Student: How does a nanobody grip a helical surface where acidic side chains sit right beside greasy ones? The charges need polar partners to replace the water they lose, while the hydrocarbon needs a close-fitting cover. That is the problem on this reverse transcriptase zinc-binding domain-containing protein from Setaria.

The target sequence: MAIHCYNCVLCNGAVEESMFHLFFTCQFSEVCWEYLGIVWNTTAQPTDMVIEAKQNFGSSAFREIMITGCWGIWCHRNAIIFDSAGISLVTWKATFREELSNTIIRAKPSLKAFLNPWLCNLN

The starting nanobody, numbered sequentially rather than by an antibody scheme: QVQLQESGGGLVQAGGSLRLSCAASGSISDVKRSTWYRQAPGKQREWVATMYKNGTTYYASSVEGRFTLSRDNAKNTVYLQMNSLKPEDTAVYYCNLYEDDIRYWGQGTQVTVSS

This is the structural model for those sequences.
Amino acid sequence: MAIHCYNCVLCNGAVEESMFHLFFTCQFSEVCWEYLGIVWNTTAQPTDMVIEAKQNFGSSAFREIMITGCWGIWCHRNAIIFDSAGISLVTWKATFREELSNTIIRAKPSLKAFLNPWLCNLN
Amino acid sequence: QVQLQESGGGLVQAGGSLRLSCAASGSISDVKRSTWYRQAPGKQREWVATMYKNGTTYYASSVEGRFTLSRDNAKNTVYLQMNSLKPEDTAVYYCNLYEDDIRYWGQGTQVTVSS
Repeated sequence: MAIHCYNCVLCNGAVEESMFHLFFTCQFSEVCWEYLGIVWNTTAQPTDMVIEAKQNFGSSAFREIMITGCWGIWCHRNAIIFDSAGISLVTWKATFREELSNTIIRAKPSLKAFLNPWLCNLN
Repeated sequence: QVQLQESGGGLVQAGGSLRLSCAASGSISDVKRSTWYRQAPGKQREWVATMYKNGTTYYASSVEGRFTLSRDNAKNTVYLQMNSLKPEDTAVYYCNLYEDDIRYWGQGTQVTVSS
């Protein structure tokens, strides 16, 4: 059992890990969100942060994309800690695309109609 | 109030090169990171590249090896050097600077790559 606070593995231990840091303020995670076109105002209250990001993103699919982005960050963090993986935006992108594709398979028609072309255009 | 002006866009043949500039007016003293996005007509805006204050850079896979970020702190200017341009690079390119939890956007500069 760990007694010490863990530092964030996604920024090479530069900052103590918290959920807020891991998902929103870590340099690696910031690039993930920029890649997805999601903009966070991290000085706002958490509820306002999400409302603003959703409004700025301008899509009904914001929730699915955001949750999949977070899941990818979490999975990548765990792979580094438990499986000796290296930090890799390429690996995170692959995880994100796979998980979003699975979401699309199960999505209702209106969500599929947005997400399919959105994912195809994602660089 | 801070304003960003992108420049350096234009028409270029496939295989050619362009250098985009993003110049900040006003008092920007400590940019945490700078990002380039691009948007083709009828498409969503896509991320191109990000550079952090410490020099760490990230590139979209479609541009890696062809595009290079750099900056001149004395001129408050960030550059995107674009080599080996392809028709699919055609888009309006936008600069974004992040300082003190404030995000600044430019108006965009058109890049057109002909075959």

Tutor: All the structures and binding effects here are computed, and none is measured. At the start, the target's helical Glu30 forms salt bridges with binder Lys32 and Arg33. Target Glu34 pairs with binder Arg33 and Arg103 and accepts hydrogen bonds from Thr35, Tyr37 and Thr50. The binder's Trp47, Tyr52 and Tyr58 cover target Val31, while its CDR3 reaches a target loop at Val39 and Thr43. Each mutant is built on, and compared with, the best design so far, the baseline.

Student: What does Arg33Tyr + Tyr52Ile + Asp101Asn + Arg103Leu do to the binder?

Tutor: It is predicted to bind far worse, with no reliable placement on the target. Both arginines that paired with target Glu34 are gone, as is the CDR2 hydroxyl that bonded to target Glu30. Leaving those acids short of partners is a plausible cause, though the substitutions cannot be separated.

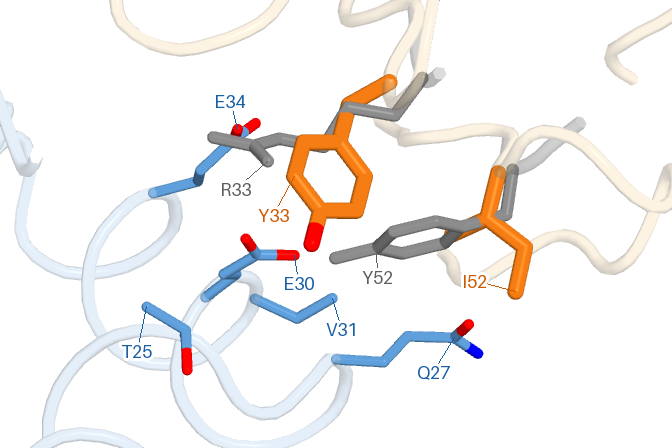
Arg33Tyr + Tyr52Ile overlaid on the earlier pose near target Gln27, Glu30, Val31 and Glu34, with old side chains gray, new ones orange and target residues blue. Dashes in these pictures mark polar contacts in a single prediction; some don't hold up in repeat predictions, and the text doesn't count them.

Student: And Arg33Lys + Tyr52Lys?

Tutor: This mutant is much less likely to bind, by the model, and its position is uncertain. Lysine keeps the charge at 33 in CDR1 but lacks arginine's broad hydrogen-bonding head. At 52 it removes a ring lying on target Gln27 and Val31, so added positive charge may be poor compensation for lost fit.

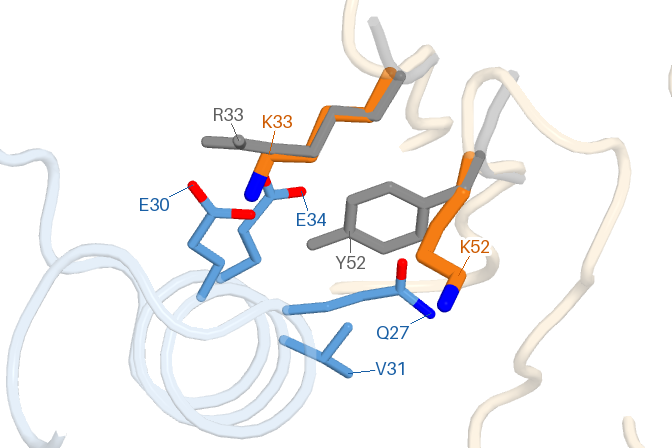
Arg33Lys + Tyr52Lys overlaid on the earlier pose beside target Gln27, Glu30, Val31 and Glu34.

Student: What about Thr35Lys alone?

Tutor: It is predicted to weaken binding sharply, and no dependable complex emerges. Thr35, in CDR1, sits against target Glu34 and hydrogen-bonds to it. Lysine could pair with that acid in principle, but is probably too long for a spot that threonine already reaches.

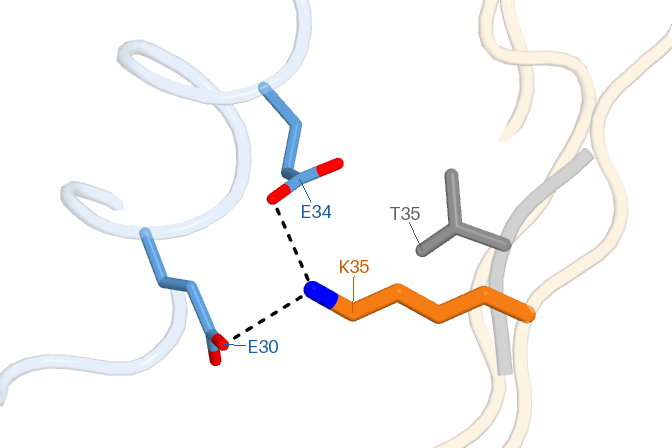
Thr35Lys with target Glu30 and Glu34.

Student: How does Asp101His + Arg103Pro fare in CDR3?

Tutor: It is a better predicted binder and becomes the baseline. Pro103 gives up the salt bridge to target Glu34 but rests on target Val39 and Asn41, while His101 only grazes the target. The nanobody shifts, bringing its Tyr37 onto target Val39 and its Ile102 onto target Thr43, although its Trp47 leaves target Val31 and Leu89. Better seating on the loop, or one fewer acid near an acidic surface, could explain the gain.

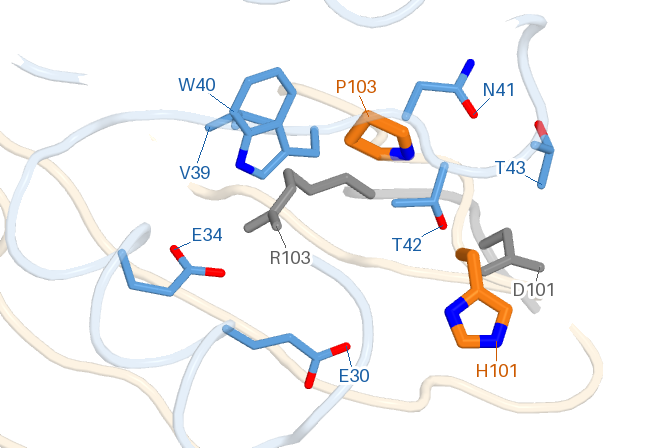
Asp101His + Arg103Pro with target Glu30, Glu34 and the stretch from Val39 to Thr43.

Student: What happens with Asn54Asp in CDR2?

Tutor: The mutant underperforms in silico. Neither side chain holds a lasting target contact. Around target Glu34, binder Tyr37 loses a hydrogen bond and Thr50 gains one, so the contacts offer no clear explanation.

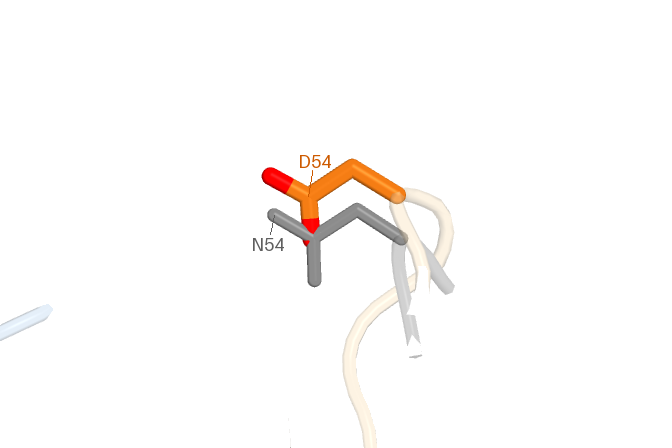
Asn54Asp, with no target residue near enough to draw.

Student: Take Arg33Lys + Thr50Asp + Tyr98His + Ile102Phe.

Tutor: That is a far poorer predicted binder, with no trustworthy pose. Asp50 would put a negative charge near target Glu34 just as the arginine pairing with it is replaced. Repulsion is a reasonable guess, but the binder also changes Ile102, which lay on target Thr43, and the lightly engaged Tyr98.

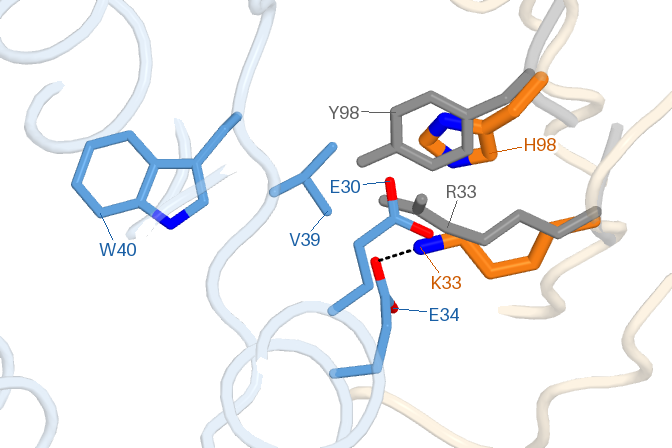
Arg33Lys + Tyr98His near target Glu30, Glu34, Val39 and Trp40.

Student: And Lys32Arg + Pro103Tyr?

Tutor: Binding is predicted to be much worse, and the model cannot place the nanobody with confidence. Lys32 only brushes target Glu30 in this baseline, whereas Pro103 fits against target Val39 and Asn41. A bulky tyrosine may disturb that fit, though the arginine could contribute too.

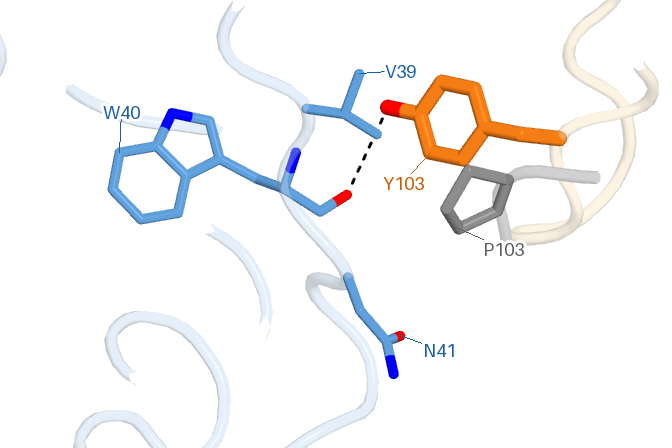
Pro103Tyr beside target Val39, Trp40 and Asn41.

Student: What comes of Tyr58Leu + Tyr98Gln?

Tutor: The pair underperforms badly in silico, leaving the pose unresolved. Tyr58 in CDR2 covered target Val31, and leucine, though greasy, offers no broad flat face. Tyr98 in CDR3 hardly meets the target but might support the binder's own loop.

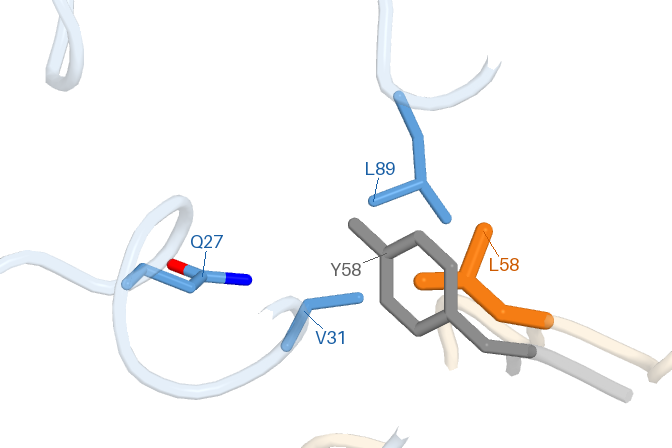
Tyr58Leu with target Gln27, Val31 and Leu89.

Student: How about Pro103Asp?

Tutor: This substitution alone makes the nanobody far less likely to bind, by the model, and no convincing pose remains. It frees the backbone and puts an acid where proline lay on target Val39, not far from target Glu34. The charge probably suits neither neighbor.

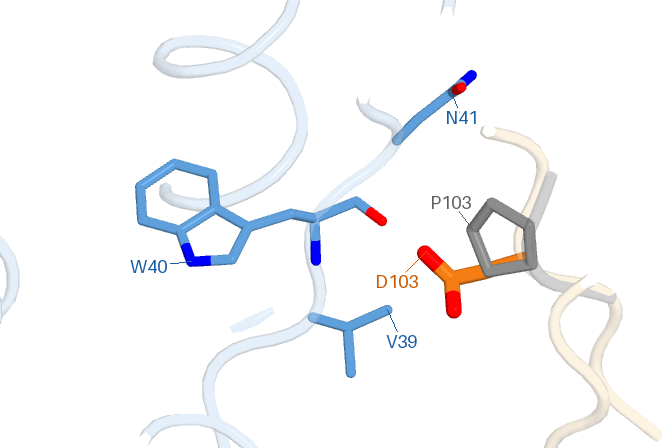
Pro103Asp overlaid on the earlier pose near target Val39, Trp40 and Asn41.

Student: What of Arg33Lys + Thr35Val + Tyr98Phe + Pro103Ile?

Tutor: Together they are predicted to weaken binding greatly. Lys33 keeps the salt bridges to target Glu30 and Glu34. Val35 still touches that Glu34 but cannot hydrogen-bond, and binder Tyr37 loses its bond to it too, although Thr50 gains one. Ile103 scarcely reaches target Val39, and Phe98 makes no stable contact. Keeping the charge pairs is apparently not enough.

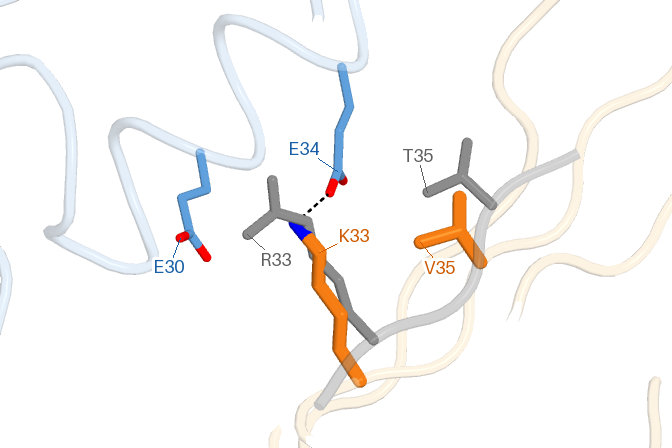
Arg33Lys + Thr35Val facing target Glu30 and Glu34.

Student: And Lys32His in CDR1?

Tutor: It is predicted to bind better, so His32 joins the baseline. Where lysine only skimmed target Glu30, histidine lies against it and forms a hydrogen bond. A compact, fairly rigid donor seems more useful here than a charge on a flexible chain.

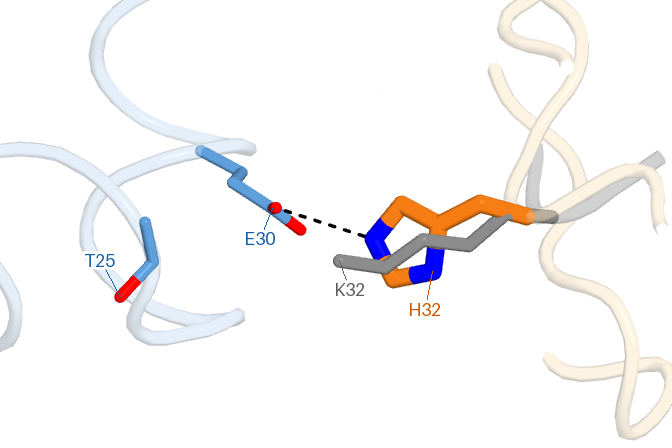
Lys32His with target Thr25 and Glu30.

Student: What does Tyr52Phe + Asn54Asp + Thr57Leu + Pro103His do?

Tutor: It outperforms the baseline in silico, and all four substitutions carry forward. Phe52 loses the hydrogen bond to target Glu30 but still covers target Gln27, Glu30 and Val31. Asp54 now bonds to that Gln27, His103 rests on target Val39, and Leu57 has no regular contact. The pose shifts, returning binder Trp47 to target Val31 and Leu89 and bringing Thr50 onto the same valine, while Tyr37 loses its bond to target Glu34. Fuller hydrophobic coverage may be the benefit, but no substitution earns sole credit. Asn54Asp was unfavorable alone, so its effect may depend on context.

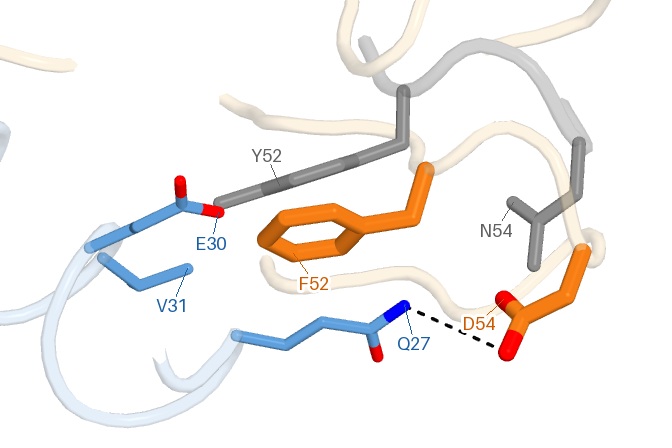
Tyr52Phe + Asn54Asp beside target Gln27, Glu30 and Val31.

Student: Where does Phe52Glu + His103Phe lead?

Tutor: To a much poorer predicted binder without a settled pose. Glu52 would replace the ring over target Val31 with an acid beside target Glu30, probably costing packing and adding repulsion. The effect of Phe103 near target Val39 cannot be judged separately.

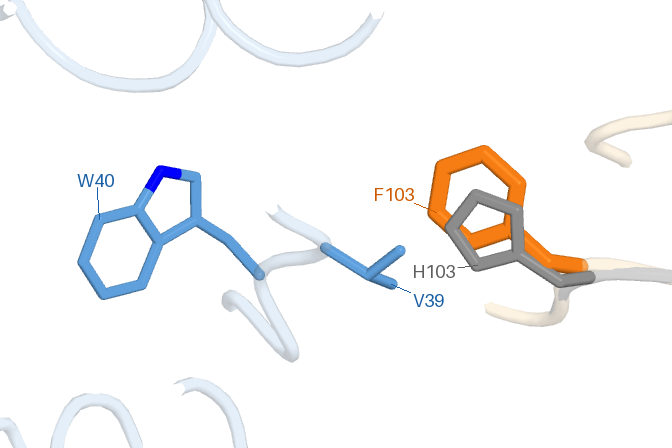
His103Phe overlaid on the earlier pose near target Val39 and Trp40.

Student: What about Thr50Asn in CDR2?

Tutor: It is less likely to bind, by the model. Asparagine keeps the hydrogen bond to target Glu34, and binder Trp47 even adds one, but position 50 no longer touches target Val31. Threonine seems to serve both neighbors, offering a hydroxyl to the acid and a methyl to the valine.

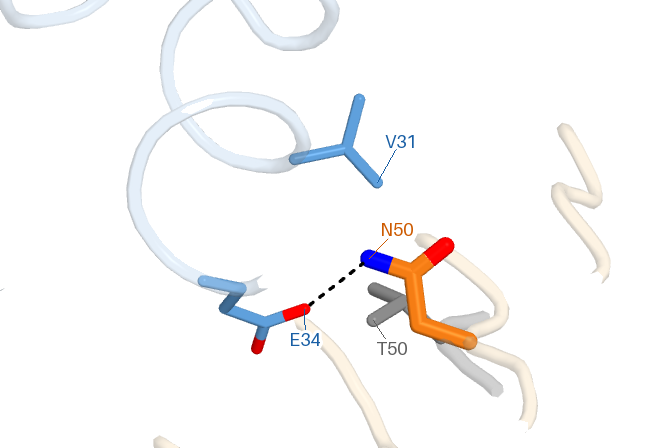
Thr50Asn with target Val31 and Glu34.

Student: And His32Lys + Phe52Val?

Tutor: Predicted binding is far worse. Lys32 loses the hydrogen bond to target Glu30, reversing the earlier gain. Val52 reaches only target Gln27, and binder Trp47 also comes off target Val31. New framework contacts with target Asn123 apparently do not make up for this.

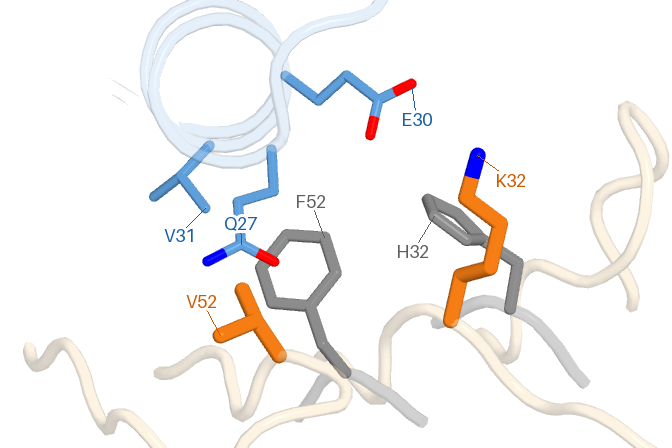
His32Lys + Phe52Val near target Gln27, Glu30 and Val31.

Student: How does Tyr58Val + His101Asn fare?

Tutor: It underperforms by a wide margin in silico. In the baseline, Tyr58 spans target Phe28, Val31 and Leu89, while His101 bonds to target Thr42 and leans on Thr43. The mutant docks differently, with Val58 at target Ala113 and Pro117, and Asn101 at target Glu98 and Asn102. That suggests the original site has lost its hold.

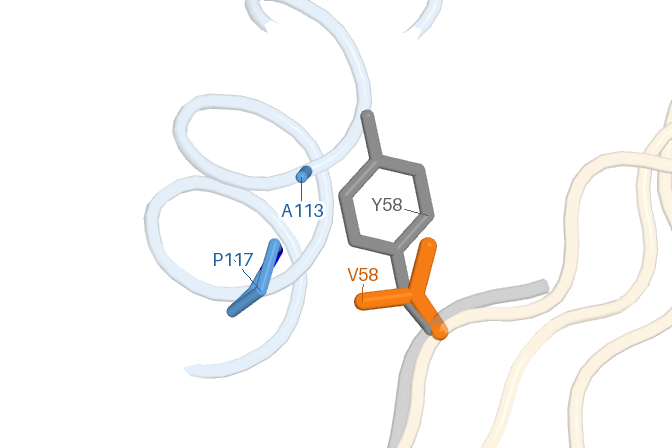
Tyr58Val near target Ala113 and Pro117, with the old binder overlaid on the new pose.

Student: Consider Thr35Trp + Thr50Ile + Thr56Ser + Tyr98Phe.

Tutor: That set is predicted to weaken binding severely and yields no credible pose. Both threonine hydroxyls serving target Glu34 give way to larger, greasier groups, which could crowd the acid and leave it unsatisfied. Binder Thr56 and Tyr98 had only glancing contacts.

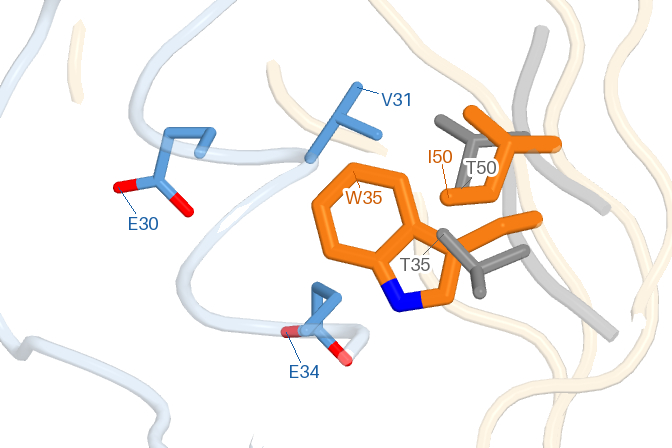
Thr35Trp + Thr50Ile with target Glu30, Val31 and Glu34.

Student: And Arg33Lys + Thr35His + Asp54Phe + Tyr58Val?

Tutor: The mutant is far less likely to bind, by the model, and cannot be positioned reliably. It alters two partners of target Glu34, removes the Asp54 bond to target Gln27 and shrinks the cover over target Phe28, Val31 and Leu89. Any of these could be responsible.

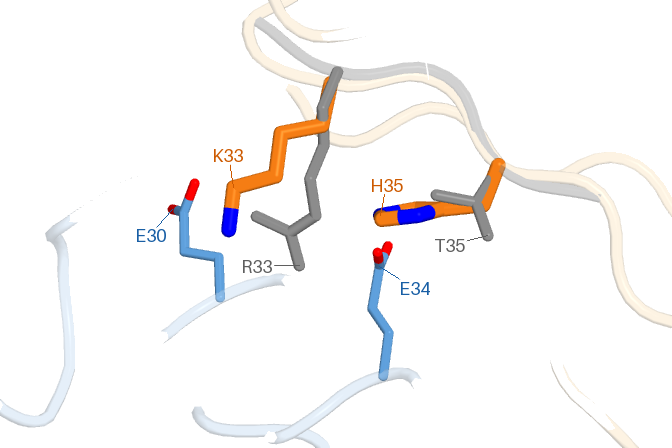
Arg33Lys + Thr35His overlaid on the earlier pose beside target Glu30 and Glu34.

Student: What does Phe52Asn + Asp54Gly give?

Tutor: A far poorer predicted binder, with an uncertain pose. Asparagine is a small, polar substitute for the ring on target Gln27, Glu30 and Val31, and glycine has no side chain to bond with that glutamine. CDR2 probably loses much of its grip.

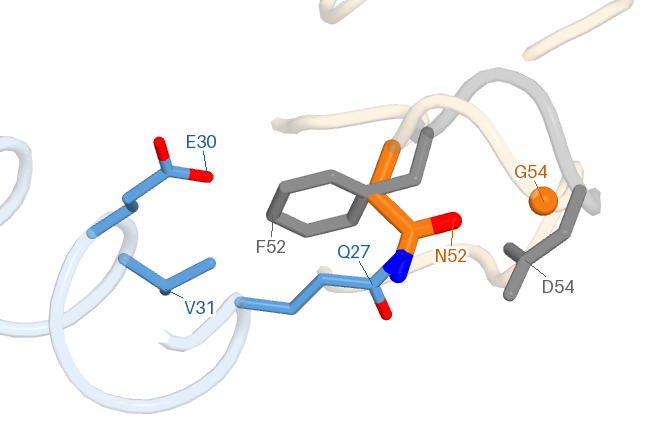
Phe52Asn + Asp54Gly overlaid on the earlier pose near target Gln27, Glu30 and Val31.

Student: Which design is best overall?

Tutor: The one carrying Lys32His + Tyr52Phe + Asn54Asp + Thr57Leu + Asp101His + Arg103His. It is predicted to bind far better than the start, with a confidently modelled interface.

Its sequence: QVQLQESGGGLVQAGGSLRLSCAASGSISDVHRSTWYRQAPGKQREWVATMFKDGTLYYASSVEGRFTLSRDNAKNTVYLQMNSLKPEDTAVYYCNLYEDHIHYWGQGTQVTVSS

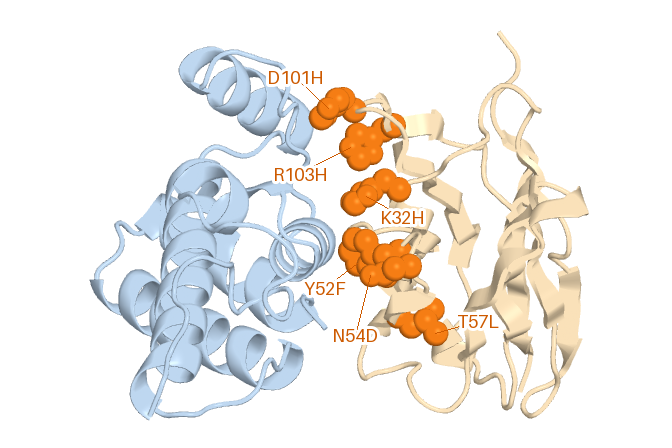
The whole final complex, with the target pale blue, the binder pale orange and side chains that differ from the start as orange spheres.

Student: So what does this target want from a binder?

Tutor: The predictions favor well-fitted hydrogen-bond donors around its acids: binder His32 at Glu30, Arg33 across Glu30 and Glu34, and small threonines at 35 and 50 beside Glu34. For the target's hydrophobic patch of Phe28, Val31, Tyr35 and Leu89, they favor aromatic cover from binder Trp47, Phe52 and Tyr58, helped by the methyl of Thr50. At the edges, binder Asp54 meets target Gln27, and histidines at 101 and 103 hold the target loop at Thr42, Thr43 and Val39.

The single substitutions argue against lysine at binder position 35, asparagine at 50 and aspartate at 103. Less certainly, since these changes came in groups, the predictions disfavor replacing Arg33, losing the rings at 52 and 58, or placing acids at 50 or 52. Above all, they favor side chains that fit their spot over positive charge simply added near an acid.